Mutating a minibinder against a Bacillales type 1 periplasmic binding fold superfamily protein

Target sequence: MKHTWIISLTSLLFILTACAPEAEIGHIEEETEIFLFSEGGDASISLNALMNNQSERPSDELILHLEVNDEEARDLFSEPELLTESEDETFAIGGGERFMVSETYLLDEAPEDPETLSGVIDGVIINEDGEEVYRFTFDQVEEA

Starting binder, 73 residues: DITISIRKEDHSRRSKGSEAYKVIVKAPGLTLVFSAYFGDNIVASFIRHLLNLPARDVIDEEFADRVRKALKQ

Computed backbone of the complex, before any changes:
């Protein structure tokens, strides 16, 4: 009789723990930037995204998707789409942890003014079901 | 408690003629993943990028030397 009560209470406690808040995904703006390289007539950028999980629960598997929101900026890129490695290998961010991804893309030509790249690329974090979890913009541009 | 793994990737869905590398750095509370396509000039850009990463509390001279050594082989 007493053990049945204890087992039931323990089970209820596990249920309450399982109902903890979902992972809360964000980014760190100061470490999220476009890094422009120019060398020997070639140009490339690295898109650095420092993401974090502000909750204590590990996240679901995530994909970082990149969207170019400016037609003129789109024409600078050698590739039609800015695919990320997370399209093939998803990632998860542990509770309270940070996760940085850096993706590099070739440009057909260096922009006249690197600051024109500010704000033209969005980072969209989606889960494996295709649902948007978080969205940010690459506002900071640095040159090599 | 800092681990570094470097994996050469054999796909080319991005840059033409480039070799791709994925560098995974795991440190307490932080995972860094760097993916780049490397041609002749892109190898130099990758090394420069790695050394200029903003998470400097994980990247020091010893780490940079380990990566440079690994990339020379």
């Amino acid at each position: 009789m007493k053990h049945t009560w204890i087992i039931s209470l323990t089970s209820l406690l596990f249920i309450l723990t399982a109902c903890a808040p979902e992972a809360e995904i964000g980014h760190i703006e100061e470490e999220t930037e476009i890094f422009l390289f120019s060398e020997g007539g070639d140009a490339s950028i690295s898109l650095n995204a420092l993401m974090n999980n502000q909750s204590e629960r590990p996240s679901d598997e995530l994909i970082l998707h990149l969207e170019v929101n400016d037609e003129e900026a789109r024409d600078l890129f050698s590739e039609p789409e800015l695919l990320t490695e997370s399209e093939d290998e998803t990632f998860a961010i542990g509770g309270g942890e940070r996760f940085m991804v850096s993706e590099t893309y070739l440009l057909d030509e260096a922009p006249e003014d690197p600051e024109t790249l500010s704000g033209v690329i969005d980072g969209v974090i989606i889960n494996e079901d295709g649902e948007e979890v978080y969205r940010f913009t690459f506002d900071q541009v640095e040159e090599a | 408690d800092i681990t570094i793994s470097i994996r050469k990737e054999d796909h080319s869905r991005r840059s033409k003629g480039s070799e791709a590398y994925k560098v995974i750095v795991k440190a307490p509370g932080l995972t860094l993943v760097f993916s780049a396509y490397f041609g002749d000039n892109i190898v130099a850009s990758f090394i420069r990028h790695l050394l200029n990463l903003p998470a400097r509390d994980v990247i020091d001279e010893e780490f940079a030397d380990r990566v440079r050594k690994a990339l020379k082989q």

The binder's third strand pairs with the target strand spanning Arg98 to Ser102. Basic binder side chains meet an acidic patch at target Glu85, Glu89 and Glu103, and the binder's first helix rests on target Phe37. Below, residues belong to the binder unless marked as the target's. All structures and binding changes are computed, not measured.

1. Helix residue Arg48 grazes target Phe37 and Ala144. Would you keep R48F or drop it? Prediction: Either way; binding hardly shifts. Phe48 finds no lasting contact, suggesting a peripheral position. The starting design remains the running best.

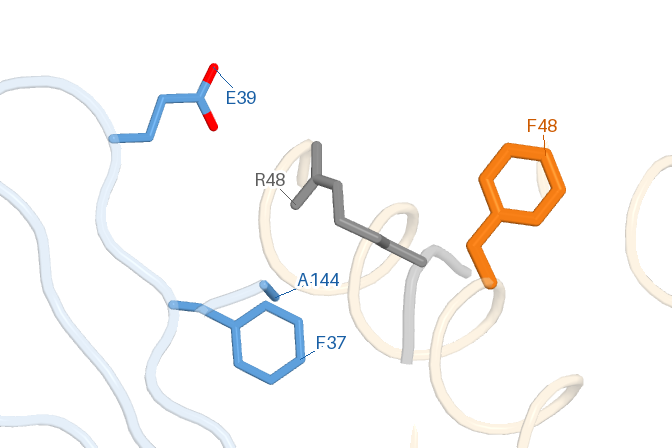
R48F near target Phe37, Glu39 and Ala144, with the old side chain gray, the new one orange and target residues blue. In every panel, a dashed line is a polar contact in that particular model; only those that persist from model to model count as bonds in the text.

2. Loop residue His11 has no stable partner; in the third strand, Leu30 touches target Arg98 and Ser35 pairs with target Ser102. Does H11R/L30V/S35H undermine the running best? Prediction: No, it builds on it and is carried forward. Arg11 forms salt bridges with target Glu85 and Glu103, Val30 keeps the old contact, and His35 adds packing against target Glu103 and a backbone hydrogen bond to target Thr104. Charge pairing and a better-anchored strand may both help.

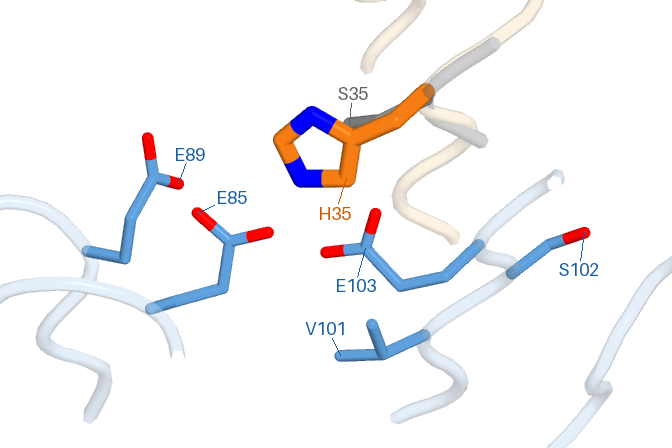
S35H near target Ser102 and Glu103.

3. Arg11 and its loop neighbor Arg14 both pair with target Glu103, and also reach target Glu85 and Tyr105, respectively; Val30 touches target Arg98. Is R11P/R14L/V30T a gain-of-binding mutant? Prediction: No, it loses binding heavily. No reliable bound arrangement emerges. Removing two positive charges beside the acidic patch is a plausible cause, though no mutation is isolated.

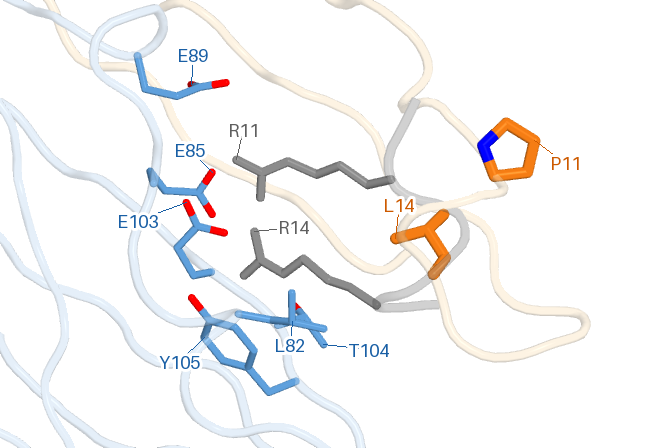
R11P/R14L overlaid on the earlier pose, near target Glu85, Glu103 and Tyr105.

4. Second-strand Lys22 pairs with target Glu89, third-strand Phe34 covers target Met100 and Ser102, and loop residue Tyr37 meets target Thr104 and Leu106. Is binding preserved in K22R/F34G/Y37D? Prediction: No, it is reduced. The binder shifts, Arg22 switches to target Glu85 and Glu103, and Arg11 loses the latter. Gly34 and Asp37 contribute little contact, so lost aromatic packing may be responsible.

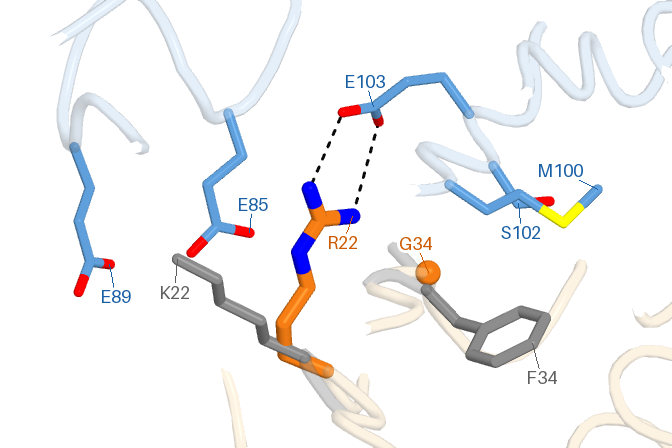
K22R/F34G near target Glu85, Glu89, Met100 and Ser102.

5. His35 touches target Ser102 through Thr104; in the helix, His49 brushes target Glu31 and Leu50 has no regular partner. Would you keep H35K/H49N/L50A or drop it? Prediction: Drop it; binding suffers. Lys35 bridges to target Glu85 and Asn49 meets target Phe35, but the binder moves and Arg11 loses target Glu103. The new contacts apparently fail to compensate.

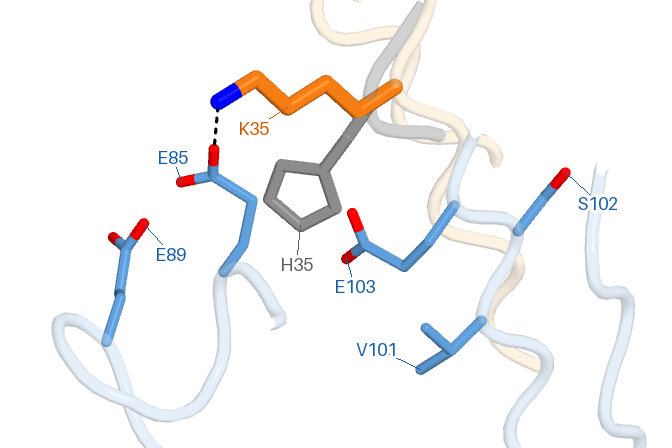
H35K near target Glu85, Ser102 and Glu103.

6. Phe34 lies against target Met100 and Ser102. Does F34A alone undermine the running best? Prediction: Yes, it weakens binding. Ala34 reaches only target Ser102, Arg11 loses target Glu103, and Arg14 stops packing against target Tyr105. A methyl group seems too small to replace the ring against methionine.

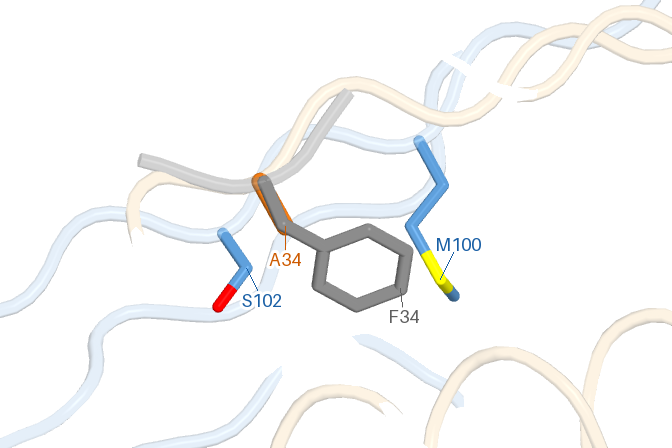
F34A beside target Met100 and Ser102.

7. Loop residue Arg13 skims target Leu82, Val33 sits on target Phe99 within the strand pairing, and helix residue Ile42 makes no consistent contact. Does R13L/V33Y/I42K count as a gain of binding? Prediction: No, it is a large loss. The binder cannot be placed with confidence. Tyrosine might crowd the paired strands, but the other mutations could also be to blame.

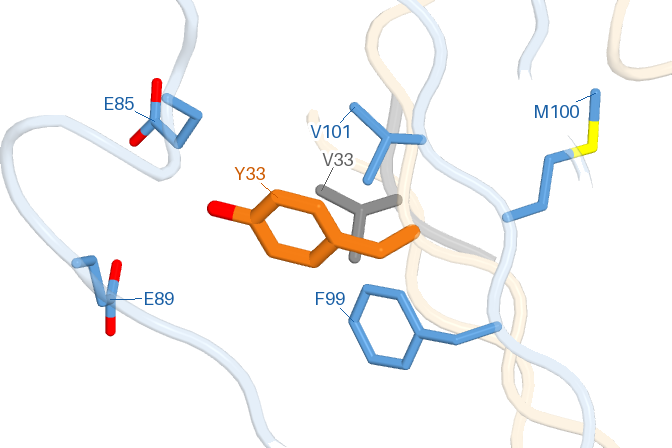
V33Y near target Phe99, Met100 and Val101.

8. Loop residue Phe38 has no persistent target contact. Is binding preserved in F38A? Prediction: Yes, essentially preserved. Ala38 makes none either, so the ring appears dispensable in this pose. The running best keeps Phe38.

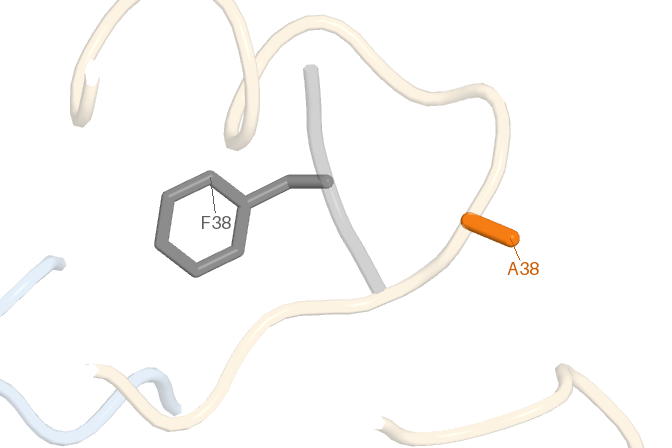
F38A, with the old binder overlaid on the new pose and no target residue close enough to draw.

9. Lys22 pairs with target Glu89, third-strand Leu32 touches target Met100, and Tyr37 meets target Thr104 and Leu106. Would you keep K22M/L32Y/Y37I or drop it? Prediction: Either way; binding is about level, and the running best stands. Met22 loses the salt bridge and Ile37 most of the packing, while Tyr32 still reaches target Met100. The binder shifts and Arg13 pairs with target Glu81, perhaps offsetting the losses.

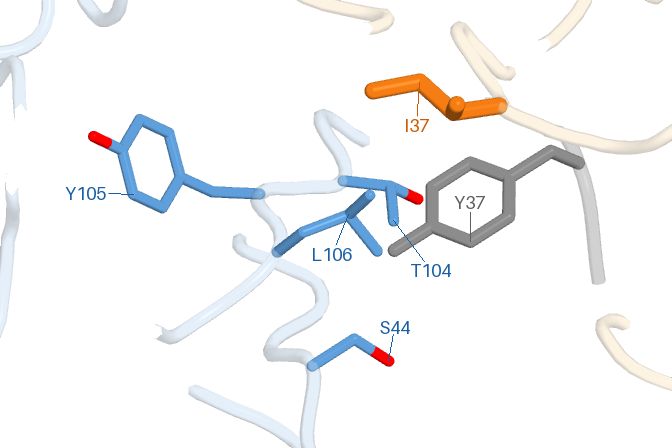
Y37I near target Thr104, Tyr105 and Leu106.

10. Helix residue Asn41 has no stable partner on the target. Does N41R undermine the running best? Prediction: No, it improves on it greatly and replaces it. The pose changes, yet Arg41 makes no lasting contact either, so contacts do not explain the gain. Long-range attraction to this acidic target is one possibility.

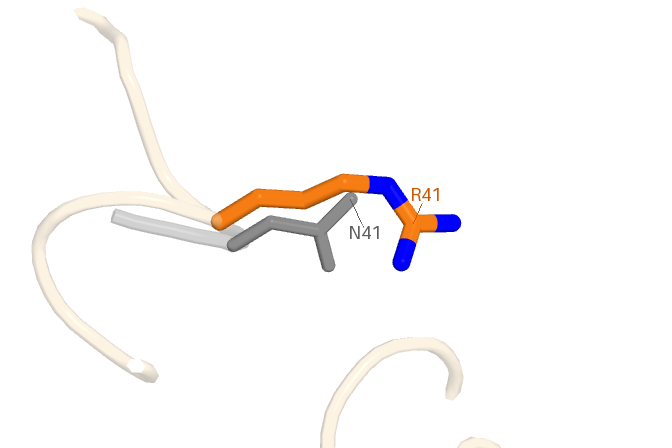
N41R, with no target residue close enough to draw.

11. Ser45, one helical turn along, now lacks a steady contact. Should S45T be considered a gain-of-binding mutant? Prediction: No, it loses binding sharply. Thr45 only grazes target Phe37, which hardly explains the drop. Its side chain branches at the beta carbon, next to the backbone, and may suit the helix poorly.

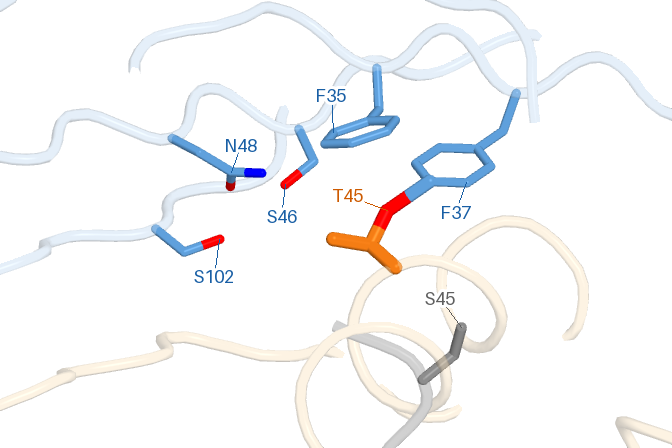
S45T near target Phe35 and Phe37, with the old binder overlaid on the new pose.

12. Phe34 still covers target Met100 and Ser102. Is binding preserved in F34S? Prediction: No, it is greatly reduced. Ser34 just brushes target Ser102, the binder shifts, and His35 loses target Glu103 and Thr104. The ring probably supplies nonpolar packing that also steadies its neighbors.

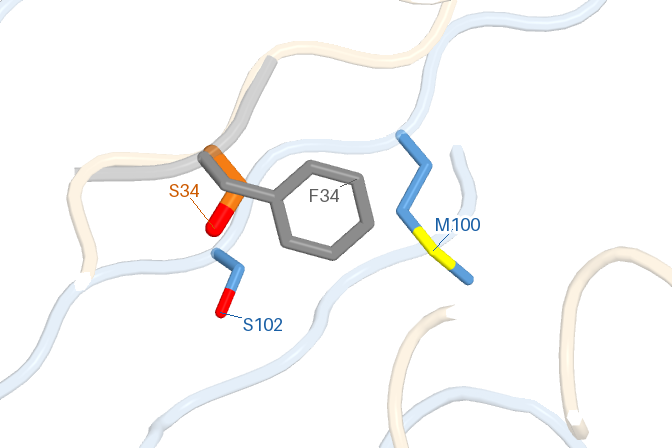
F34S beside target Met100 and Ser102.

13. Val33 touches target Phe99 and shares backbone hydrogen bonds with target Met100 and Ser102. Would you keep V33I or drop it? Prediction: Drop it; binding suffers badly. Ile33 retains all these contacts, leaving the loss unexplained. The pose does shift, so this particular design may have trouble accommodating the extra carbon.

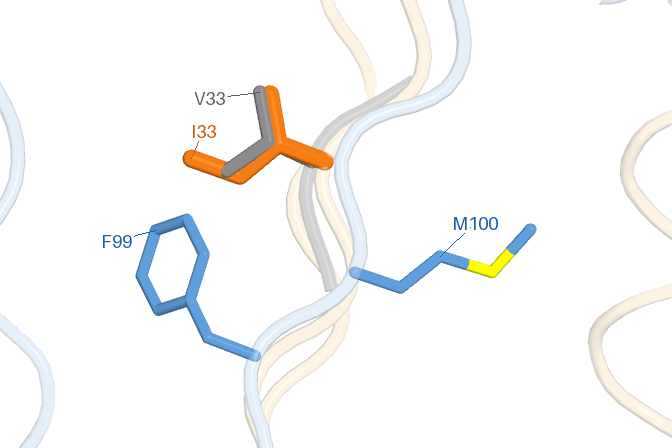
V33I beside target Phe99 and Met100.

14. Phe34 offers target Met100 and Ser102 an aromatic ring. Does the nonpolar replacement F34I undermine the running best? Prediction: Yes, severely. Ile34 keeps target Ser102 but misses target Met100, and His49 and Leu50 lose target Glu31. Hydrophobicity seems insufficient without the ring's reach and flat shape.

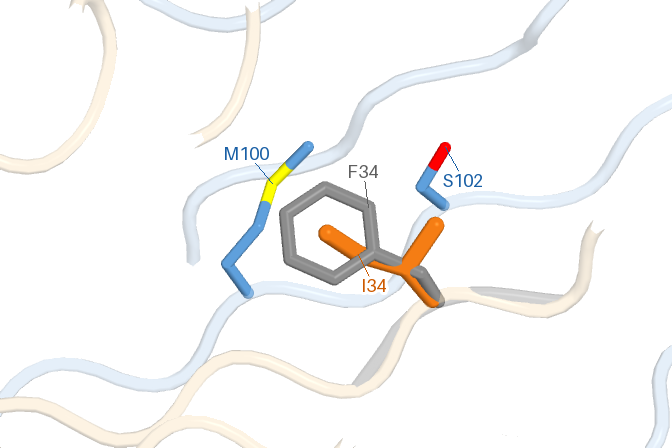
F34I beside target Met100 and Ser102.

15. Val30 rests against target Arg98. Is V30I a gain-of-binding mutant? Prediction: No, it loses a great deal. Ile30 keeps that contact, but helix residues Ile42 and Phe46 lose target Phe37 and Phe35, respectively. The added bulk may disturb how the helix sits.

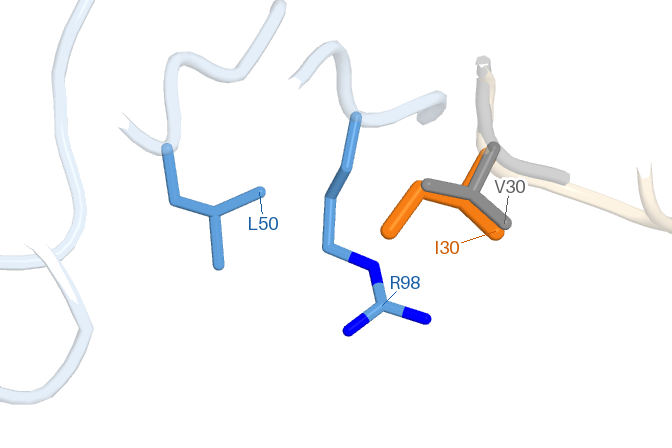
V30I near target Leu50 and Arg98.

16. Helix residue Leu50 now touches target Glu31 and Met100. Is binding preserved in L50Y? Prediction: Preserved and improved, giving a new running best. Tyr50 stays against target Met100 and hydrogen-bonds to target Asn48 and the backbone of target Glu31. Tyr37 also gains hydrogen bonds to the backbone of target Tyr105 and Leu106. Tyrosine likely suits the mixed surface at position 50 by offering both a ring and a hydroxyl.

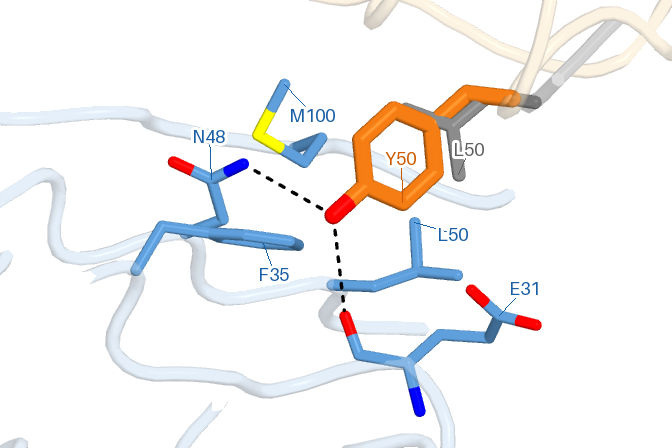
L50Y near target Glu31, Asn48 and Met100.

17. Leu32 lies against target Met100. Would you keep L32I or drop it? Prediction: Drop it; binding falls steeply. Ile32 holds that contact and Tyr50 adds packing against target Glu31, but Phe38 loses target Phe37. Since tyrosine was tolerated here in mutant 9, alongside other mutations, beta branching may matter more than size.

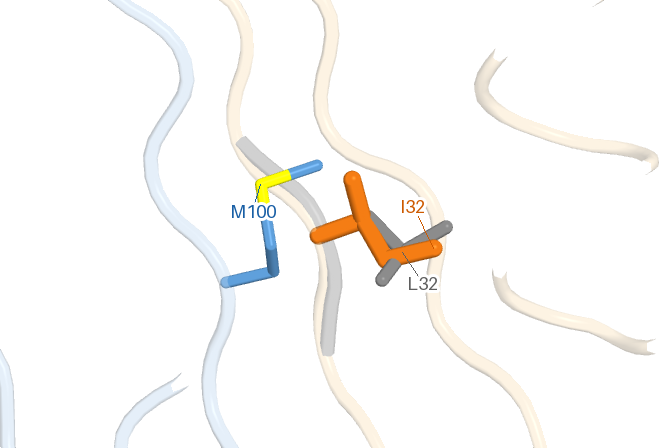
L32I beside target Met100.

18. With Tyr50 in place, Val33 still touches target Phe99 within the paired strands. Does V33I undermine this running best? Prediction: No, it keeps pace, though it is not carried forward. Ile33 preserves the pairing and also reaches target Val101. The contrast with mutant 13 suggests that tolerance here depends on the rest of the interface.

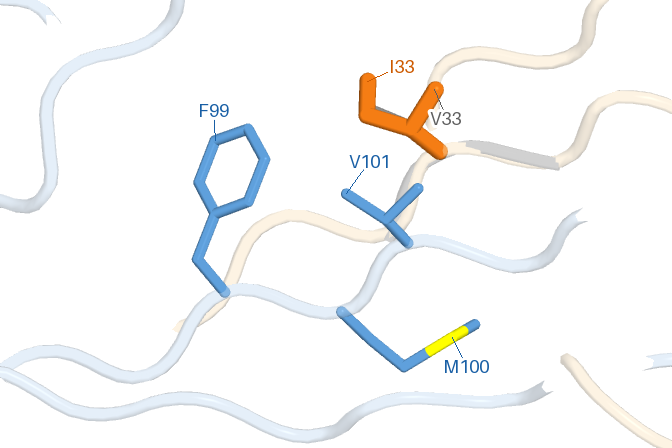
V33I beside target Phe99, Met100 and Val101.

The best design overall is mutant 16, which carries H11R/L30V/S35H/N41R/L50Y. Its interface is confidently modelled, and it is predicted to bind far better than the start.

Final sequence: DITISIRKEDRSRRSKGSEAYKVIVKAPGVTLVFHAYFGDRIVASFIRHYLNLPARDVIDEEFADRVRKALKQ

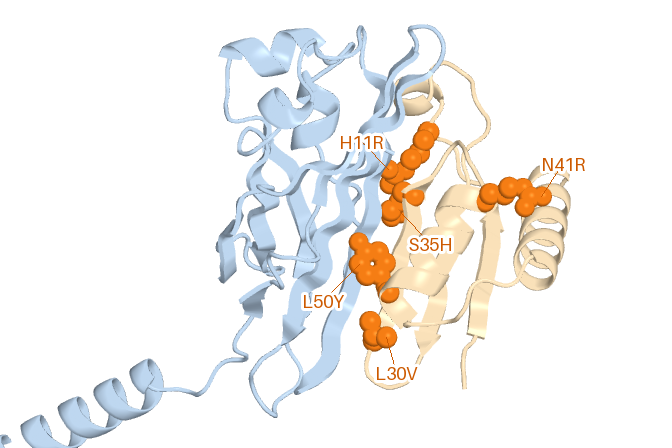
The final complex, with the target pale blue, the binder pale orange and side chains that differ from the start as orange spheres.

The predictions favor a binder whose residues 29 to 35 pair, backbone to backbone, with target Arg98 to Thr104. Side-chain shape matters along this strand: valine at 30, leucine at 32, valine as the safer choice at 33, and especially phenylalanine at 34, against target Met100. Around it, they favor basic residues at 11 and 14 facing the acidic patch, along with His35, although these were only tested in combinations. Single mutations support Tyr50, which combines packing with hydrogen bonds, and Arg41, which helps without a steady contact.

The predictions argue against replacing Phe34 with smaller side chains, stripping positive charge from the loop, or introducing Ile30, Ile32 or Thr45, however conservative those three mutations look.